How does a protein grip a surface that mixes negative charge with oily side chains? On the strands of our site, the acidic residues D3, E18, E59 and D61 share space with the aromatic rings of Y64 and F66, and a loop adds E71. Covering the rings displaces water favorably, but covering a carboxylate is costly unless it gains a new partner.

The target is the ribosomal processing cysteine protease Prp from Vagococcus: MIDVAFTHNKQHQIVAFEMSGHAGSGPCGYDIVCAACSALSINTVNSISQLANFDLIVEVDDGYLFATLPEDITKEQLKISQILLSSLLIGLDEIEKEYSQFIQVTKN

Our starting binder is a nanobody of 114 residues: QVQLVESGGGLVQAEGSLRLSCLVSGDVSFHGLLGWYRQAPGKQREFVARILLTGKTNYADSVRGRFTISKDNSKKTLYLQMGSLQPEDTAVYYCRLIYGREYWGQGTQVTVSS

In silico complex, binder last:
């Protein structure tokens, strides 16, 4: 199962997301879900870099991705990042609906 | 200012145990990404263990089943319980926090004699 977590601040803004896990069962189904989650996450990290002009702080390991907003970003950078991070959450929620046995999304 | 201070290192016999502590102080939430890393002489710093945002734990293969990471939110302290220690576990152990930026402790030496 893939575990996805989003962290919000007190203003209900997304400040971090995390993905972890390996296939527990069903390699074909898991491979598709892993590919979709990876594509959305990588696109979000890259889109923030190119469209908001700052880089997320990212930690990558085998079966693990963590990304968080750095301190000292501008109001405009924060606004763009919230749109892109919300888009990621929408996409992952839709994958969870279709493949709930392979992915779980937690919102903190 | 944020400060990470490790303690609990030392010299221990093979198959022995140690408990490392990392006190996180300063004006920062104790809710970022917390983990332990280590660096043996002449080697790159490597991942040991982390606490995930879900509260689950993640370990390097070389320590799985022997080490346990935990935290105490009220004391702002991250722990690493190390069991079945071997000479190859000898390293400087570092606490790491990612919260708005990356923070590292100064490290604590662990030496496992054969």
């Amino acid at each position: 199962m893939i575990d996805v977590a989003f962290t919000h601040n007190k203003q209900h803004q997304i400040v971090a997301f995390e993905m972890s896990g390996h296939a527990g069962s069903g390699p074909c189904g898991y491979d598709i879900v892993c590919a979709a989650c990876s594509a959305l996450s990588i696109n979000t990290v890259n889109s923030i870099s190119q469209l908001a002009n700052f880089d997320l702080i990212v930690e990558v390991d085998d079966g693990y991705l963590f990304a968080t907003l750095p301190e000292d970003i501008t109001k405009e950078q924060l606004k763009i990042s919230q749109i892109l991070l919300s888009s990621l959450l929408i996409g992952l929620d839709e994958i969870e609906k279709e493949y709930s046995q392979f992915i779980q999304v937690t919102k903190n | 200012q944020v400060q990470l201070v490790e303690s609990g290192g030392g010299l221990v016999q093979a198959e022995g145990s140690l408990r490392l502590s990392c006190l996180v102080s300063g004006d920062v939430s104790f809710h970022g990404l917390l983990g332990w890393y280590r660096q043996a002489p002449g080697k790159q710093r490597e991942f040991v263990a982390r606490i995930l945002l879900t509260g689950k734990t993640n370990y390097a293969d070389s320590v799985r089943g022997r080490f346990t990471i935990s935290k105490d939110n009220s004391k702002k302290t991250l722990y690493l319980q190390m069991g079945s220690l071997q000479p190859e576990d000898t390293a400087v152990y570092y606490c790491r926090l990612i919260y708005g930026r990356e923070y590292w402790g100064q490290g604590t030496q662990v030496t496992v004699s054969s």

Residues are numbered sequentially along each chain, without an antibody numbering scheme, and every mutation is in the binder. All the structures and binding effects we will discuss are computed, not measured.

At the outset, the binder's R50, R96 and K56 form salt bridges with target acids, and its framework residue Y37 hydrogen-bonds to target E59. Binder L33, L52, L53 and I98 cover the aromatic patch, while G100 and R101 meet target E71.

## Variant 1: N58Q

We begin with N58Q in CDR2, which ranks about level with the starting design. The asparagine only grazes target Y64, and the longer glutamine brushes Y64 and S20. The extra reach brings no firm contact, and we keep the starting sequence.

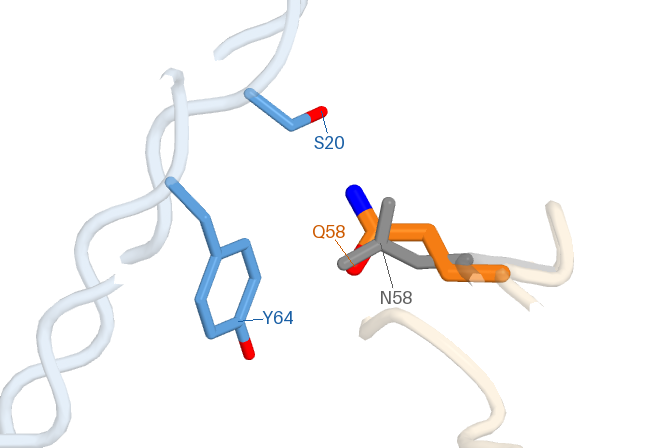
N58Q near target S20 and Y64, with the old side chain in gray, the new one in orange and target residues in blue. Dashes in these pictures mark polar contacts in a single prediction; the description keeps to bonds found in a majority of the models.

## Variant 2: L33W and L53S

Together, L33W and L53S are predicted to weaken binding. In CDR1, L33 lies against target E59, Y64 and F66, whereas tryptophan keeps only F66. In CDR2, serine preserves the backbone hydrogen bond from position 53 to target E18 and adds another bond to it, but gives up leucine's packing on E18 and F66. The polar gain may not repay the lost packing, though either mutation could be responsible.

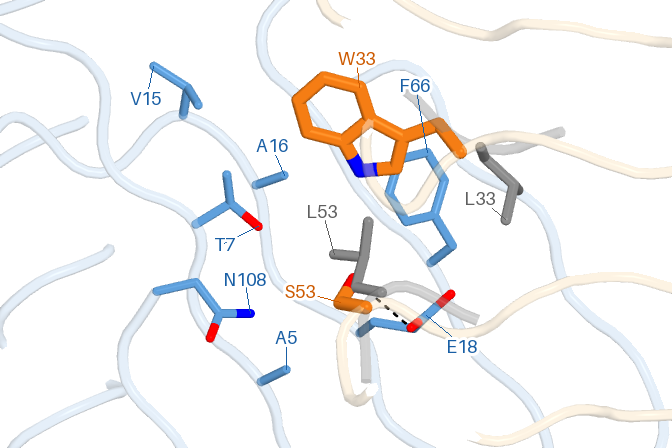
L33W and L53S, with target residues including E18 and F66.

## Variant 3: L53M and G100K

The pair L53M and G100K ranks lower than the starting design. Methionine retains leucine's contacts and extends to target A5, T7 and A16. In CDR3, lysine keeps glycine's backbone hydrogen bond to target E71 and leans against that residue, without forming a salt bridge. These added contacts do not explain the decline.

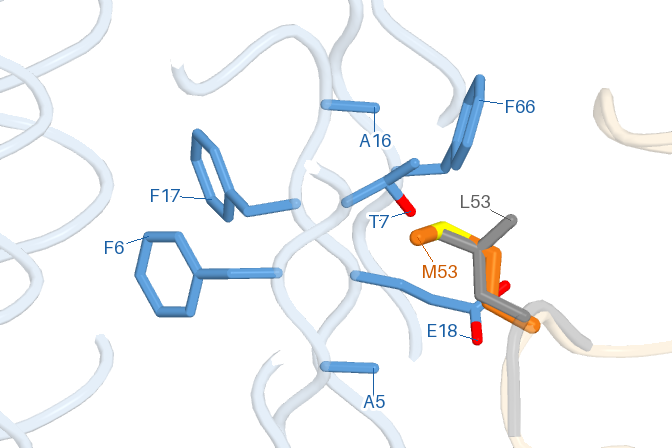
L53M among target residues including A5, T7, A16, E18 and F66.

## Variant 4: L53R and R101P

Combining L53R with R101P is predicted to impair binding severely. The variant has no reliable pose, so we can reason only from the old contacts. Arginine puts a long, charged chain where leucine touched target E18 and F66. Proline replaces a residue resting on target E71 and constrains the backbone beside binder G100. Either could be disruptive.

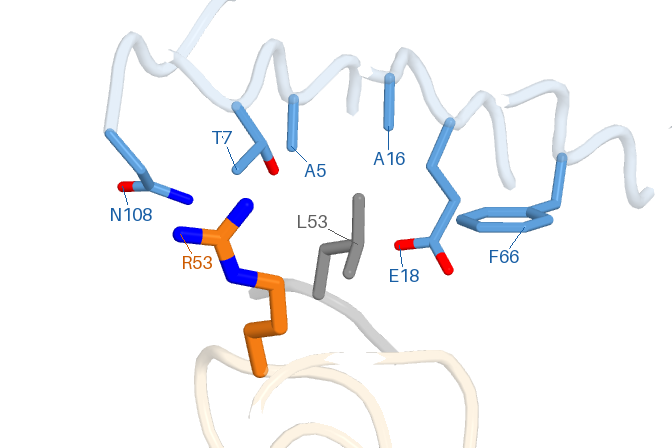
L53R laid onto the earlier design's pose, near target residues including E18 and F66.

## Variant 5: R50S

On its own, R50S in CDR2 ranks far lower. Arginine forms salt bridges with target E59 and D61 and lies against Y64, while serine holds no lasting contact. Elsewhere, binder D27 pairs with target K10 and binder T54 engages D3 and E18, but binder L53 leaves F66. With just this mutation, we can infer that the arginine's combination of reach and positive charge is hard to replace.

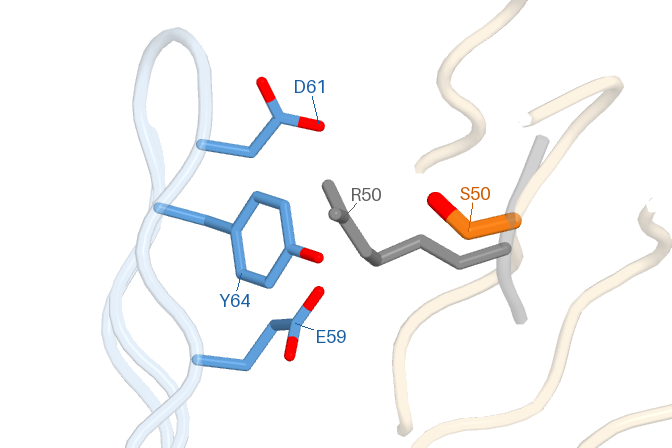
R50S beside target E59, D61 and Y64.

## Variant 6: R50E and L53P

Predicted binding diminishes sharply with R50E and L53P, and the placement of the binder becomes uncertain. Glutamate would bring negative charge toward target E59 and D61, where arginine offered a complementary one. Proline lacks an amide hydrogen and could disturb the backbone bond between binder position 53 and target E18. We cannot separate these effects.

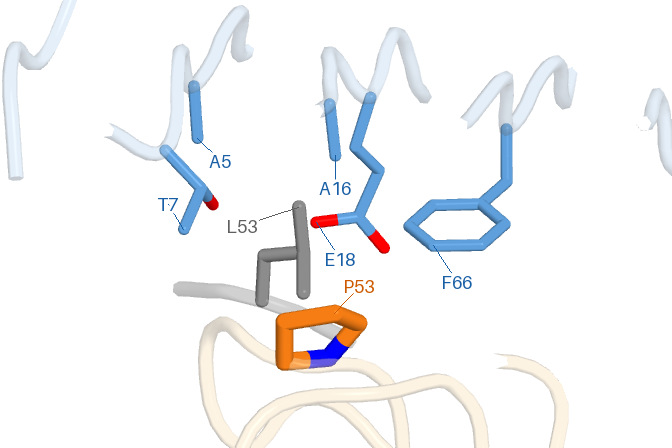
L53P with target A5, T7, A16, E18 and F66.

## Variant 7: R50L and L52H

With R50L and L52H, the design ranks far below the start. Histidine at CDR2 position 52 still packs against target E18 and Y64, as leucine did, but position 50 loses its hold on E59, D61 and Y64. Binder K56 also loses its salt bridge to target D3, while binder H31 picks up T7 and N108. The missing charge pairs are the likeliest explanation, although histidine may contribute.

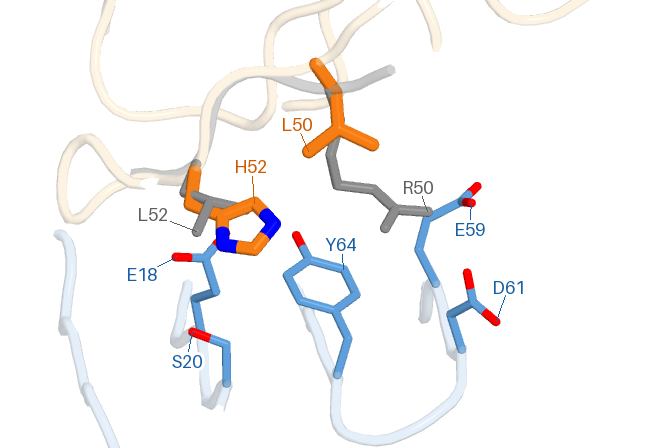
R50L and L52H with target E18, S20, E59, D61 and Y64.

## Variant 8: H31D

H31D, in CDR1, is predicted to strengthen binding. Neither histidine nor aspartate touches the target consistently here, so the contacts leave the gain unexplained. An effect on loop shape is possible, but that is conjecture. This becomes the best design so far, and D31 carries forward.

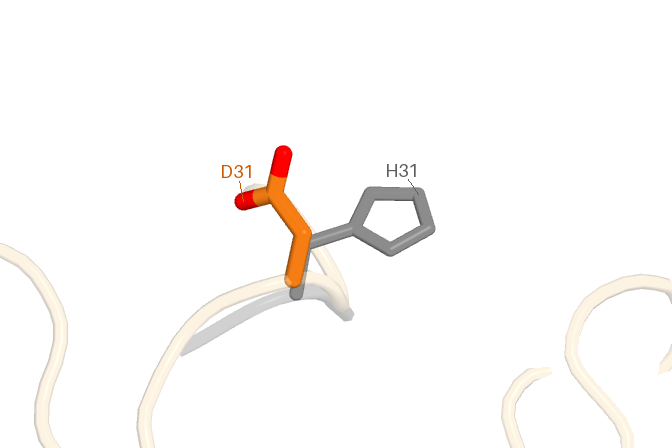
H31D, with no target residue close enough to be drawn.

## Variant 9: R50L and Y103I

Adding R50L and Y103I is predicted to weaken binding greatly. This time leucine does pack against target Y64, but the salt bridges to E59 and D61 are gone. In CDR3, isoleucine loses tyrosine's faint contact with target E71. Binder L33 leaves target Y64, and new contacts with target A5, V15 and E18 do not compensate. Packing alone seems insufficient at position 50, though Y103I may share the cost.

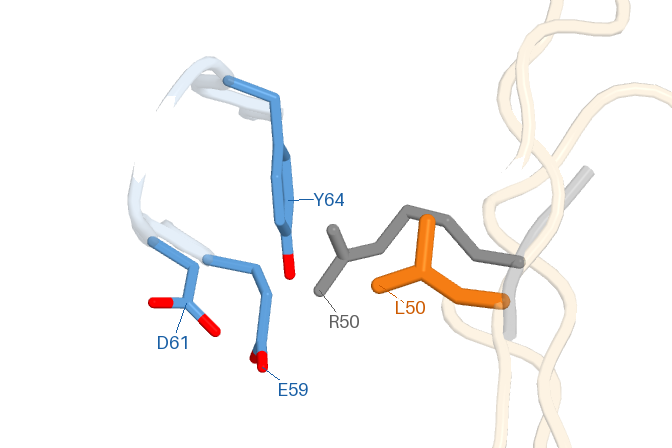
R50L facing target E59, D61 and Y64.

## Variant 10: R50S

R50S, now in the design carrying D31, ranks far lower than the best design so far. No dependable pose emerges. Serine is short and neutral, so it presumably cannot replace arginine's links to target E59, D61 and Y64 in this background either.

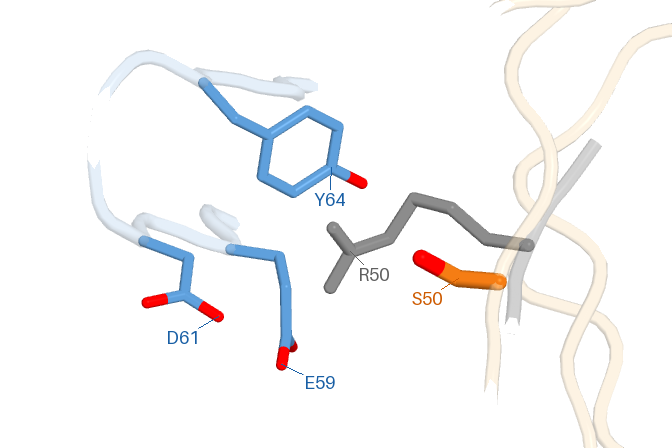
The R50S mutation and target E59, D61 and Y64.

## Variant 11: G100S and R101Y

In CDR3, G100S with R101Y is predicted to impair binding. Serine touches target E71 but loses glycine's backbone-to-backbone hydrogen bond. Tyrosine gives up arginine's packing on E71 and merely skims target I57. Although binder L52 gains target S20, the looser hold on E71 plausibly matters more. Glycine may permit a backbone shape that suits this spot, but the pair does not isolate that effect.

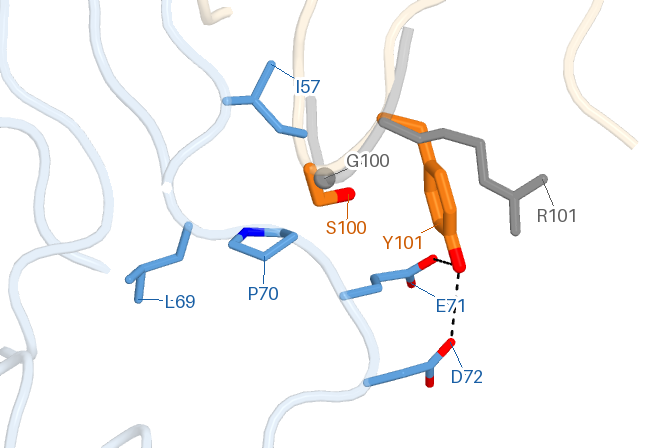
G100S and R101Y near target I57 and the stretch from L69 to D72.

## Variant 12: L33A and T54V

L33A and T54V together rank higher than the best design so far. Alanine keeps target F66 while releasing E59 and Y64. In CDR2, threonine only grazed target D3, A5 and E18, whereas valine, similar in shape but nonpolar, settles against D3.

The neighbors adjust too: binder L52 gains target S20, binder L53 trades F66 for A5, and binder Y99 reaches V15. A smaller residue at 33 may let the surfaces seat differently, but valine could equally supply the gain. We carry both mutations forward.

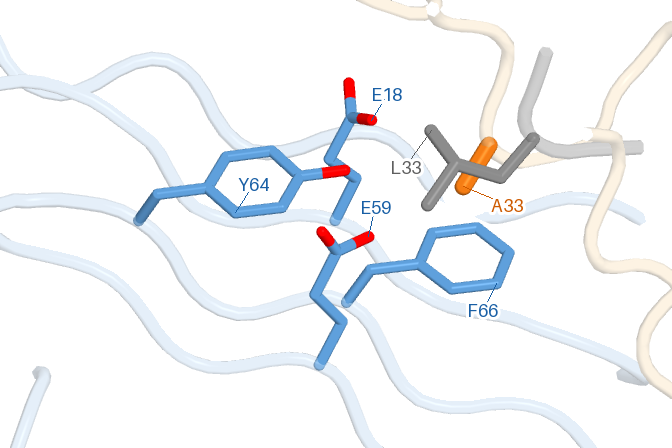
L33A with target E18, E59, Y64 and F66.

## Variant 13: I98L and Y99L

The CDR3 pair I98L and Y99L is predicted to boost binding. Isoleucine at 98 packs only on target F66, while leucine, branching farther from the backbone, spreads across I57, F66 and T68. At 99, tyrosine's packing on target V15 gives way to light contacts with T7, V15, A16, F66 and T68.

Binder G100 gains a backbone hydrogen bond to target T68, and binder D31 now rests on T7. Binder R50 loses its salt bridge to E59 but keeps D61, and binder K56 loses packing on D3 while remaining paired with it. A closer CDR3 fit seems to outweigh those losses. Both leucines join the best design so far.

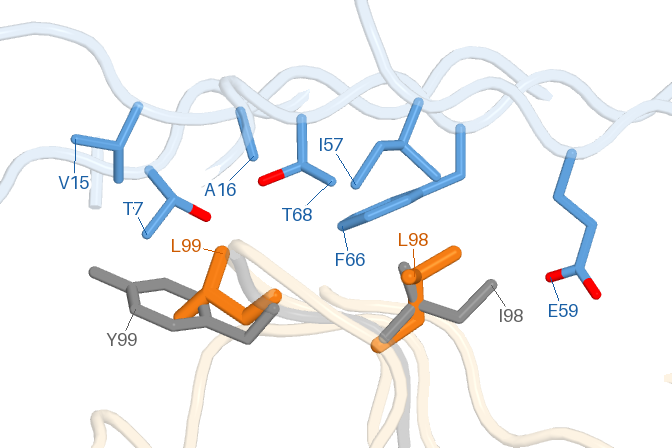
I98L and Y99L among target residues including V15, I57, F66 and T68.

## Variant 14: Y103H

Y103H leaves predicted binding essentially unchanged. In the current design, tyrosine hydrogen-bonds to target E71. The shorter histidine hardly reaches it, but binder R101 forms a salt bridge with E71 instead. One polar partner may be standing in for another, and we retain Y103.

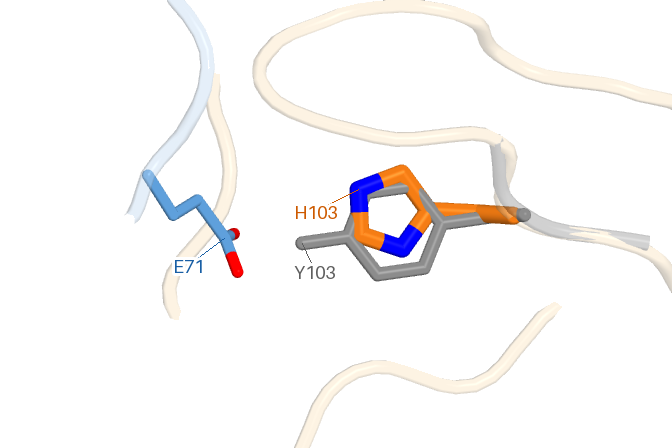
Y103H beside target E71.

## Variant 15: R101H

With R101H, the ranking stays about the same. Arginine's packing on target E71 becomes a glancing contact with I57 and E71, and binder D31 loses its packing on T7. Neither contact appears essential, and this arginine seems much more replaceable than binder R50. The mutation is not carried forward.

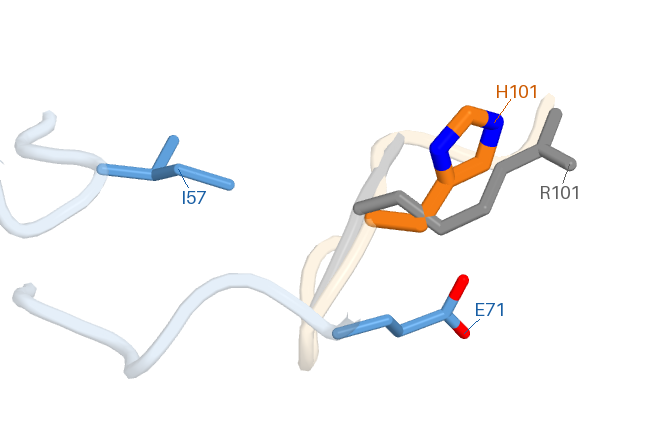
R101H with target I57 and E71.

## Variant 16: A33G and L99Y

Introducing A33G and L99Y is predicted to diminish binding. Without alanine's methyl group, position 33 scarcely touches target F66. Tyrosine returns to packing on target V15 in place of leucine's scattered light contacts, and binder D31 loses its packing on T7. Binder R50 regains E59, L53 regains F66 and K56 packs on D3 again, yet these do not compensate. The lost methyl, extra backbone flexibility or the bulkier ring could each contribute, and we keep A33 and L99.

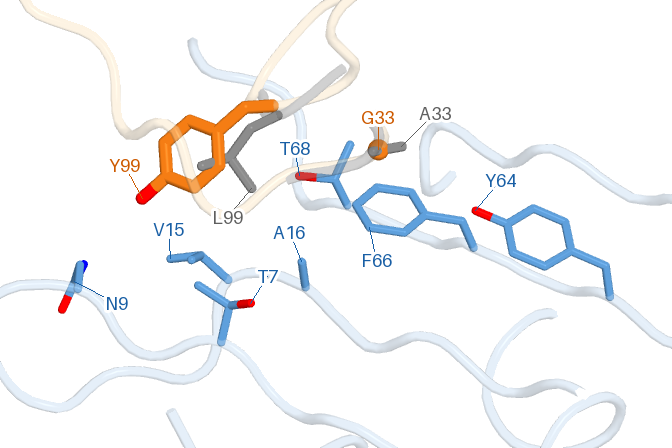
A33G and L99Y with target residues including T7, V15, Y64 and F66.

## Variant 17: R50I and G100P

R50I plus G100P ranks far lower, with no trustworthy pose to inspect. Isoleucine cannot reproduce arginine's salt bridge to target D61. Proline restricts the backbone where glycine hydrogen-bonded to target T68 and E71. Earlier results make the loss of R50 a sufficient explanation, so proline's own cost remains unknown.

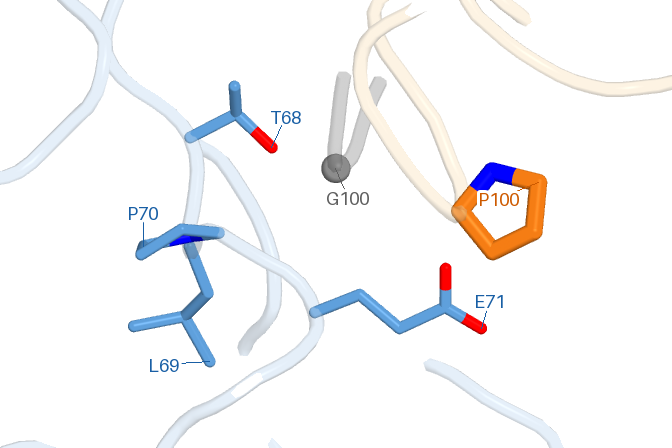
G100P beside target T68, L69, P70 and E71.

## Variant 18: D27E and K56L

D27E and K56L make no appreciable difference to predicted binding. In CDR1, aspartate's faint contact with target K10 disappears with glutamate. In CDR2, leucine replaces lysine's salt bridge to target D3 with light touches on D3 and S20. That bridge seems dispensable, perhaps because water competes for it, although the mutations could offset each other. Neither is kept.

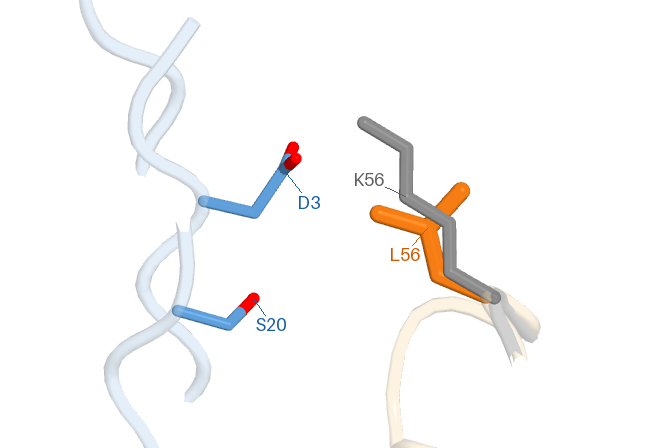
K56L near target D3 and S20.

The best design overall is variant 13, which carries H31D, L33A, T54V, I98L and Y99L. It ranks far higher than the start, and its interface is predicted with confidence.

Here is its sequence: QVQLVESGGGLVQAEGSLRLSCLVSGDVSFDGALGWYRQAPGKQREFVARILLVGKTNYADSVRGRFTISKDNSKKTLYLQMGSLQPEDTAVYYCRLLLGREYWGQGTQVTVSS

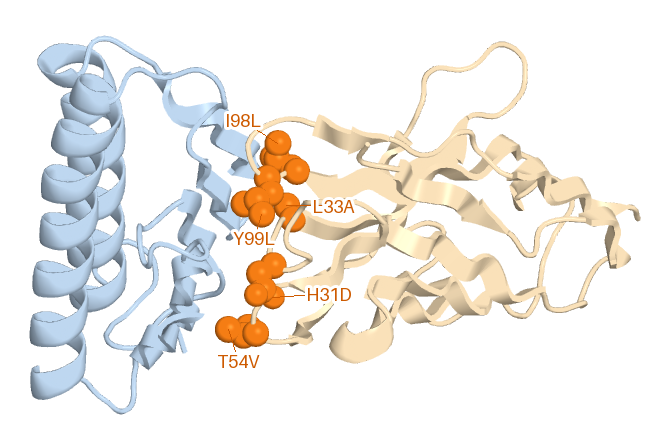
The final complex, with the target in pale blue, the binder in pale orange and side chains that differ from the start as orange spheres.

So what does this target want? Above all, the predictions favor arginine at binder position 50, pairing with target D61 and lying against Y64. Every variant that replaces it, whether with a small, acidic or hydrophobic residue, ranks far lower. Binder R96 and Y37 supply partners for target E59, though neither was tested by mutation.

Around that anchor, the predictions favor small or medium aliphatic side chains on the binder: A33 on target F66, L52 on E18 and Y64, L53 on A5 and E18, V54 on D3, and L98 across I57, F66 and T68, with L99 alongside. They also favor keeping binder G100, whose backbone bonds to target T68 and E71, and aspartate at binder position 31, for reasons that remain unclear. Binder positions 27, 56, 58, 101 and 103 tolerate at least some change.

Besides losing R50, the changes to be wary of are tryptophan or glycine at 33, replacing L53 or G100, and prolines in the contacting loops, although all were tried only in pairs. Extra contacts alone do not ensure a predicted gain. The designs that rank highest keep the arginine anchor and fit compact nonpolar side chains around it.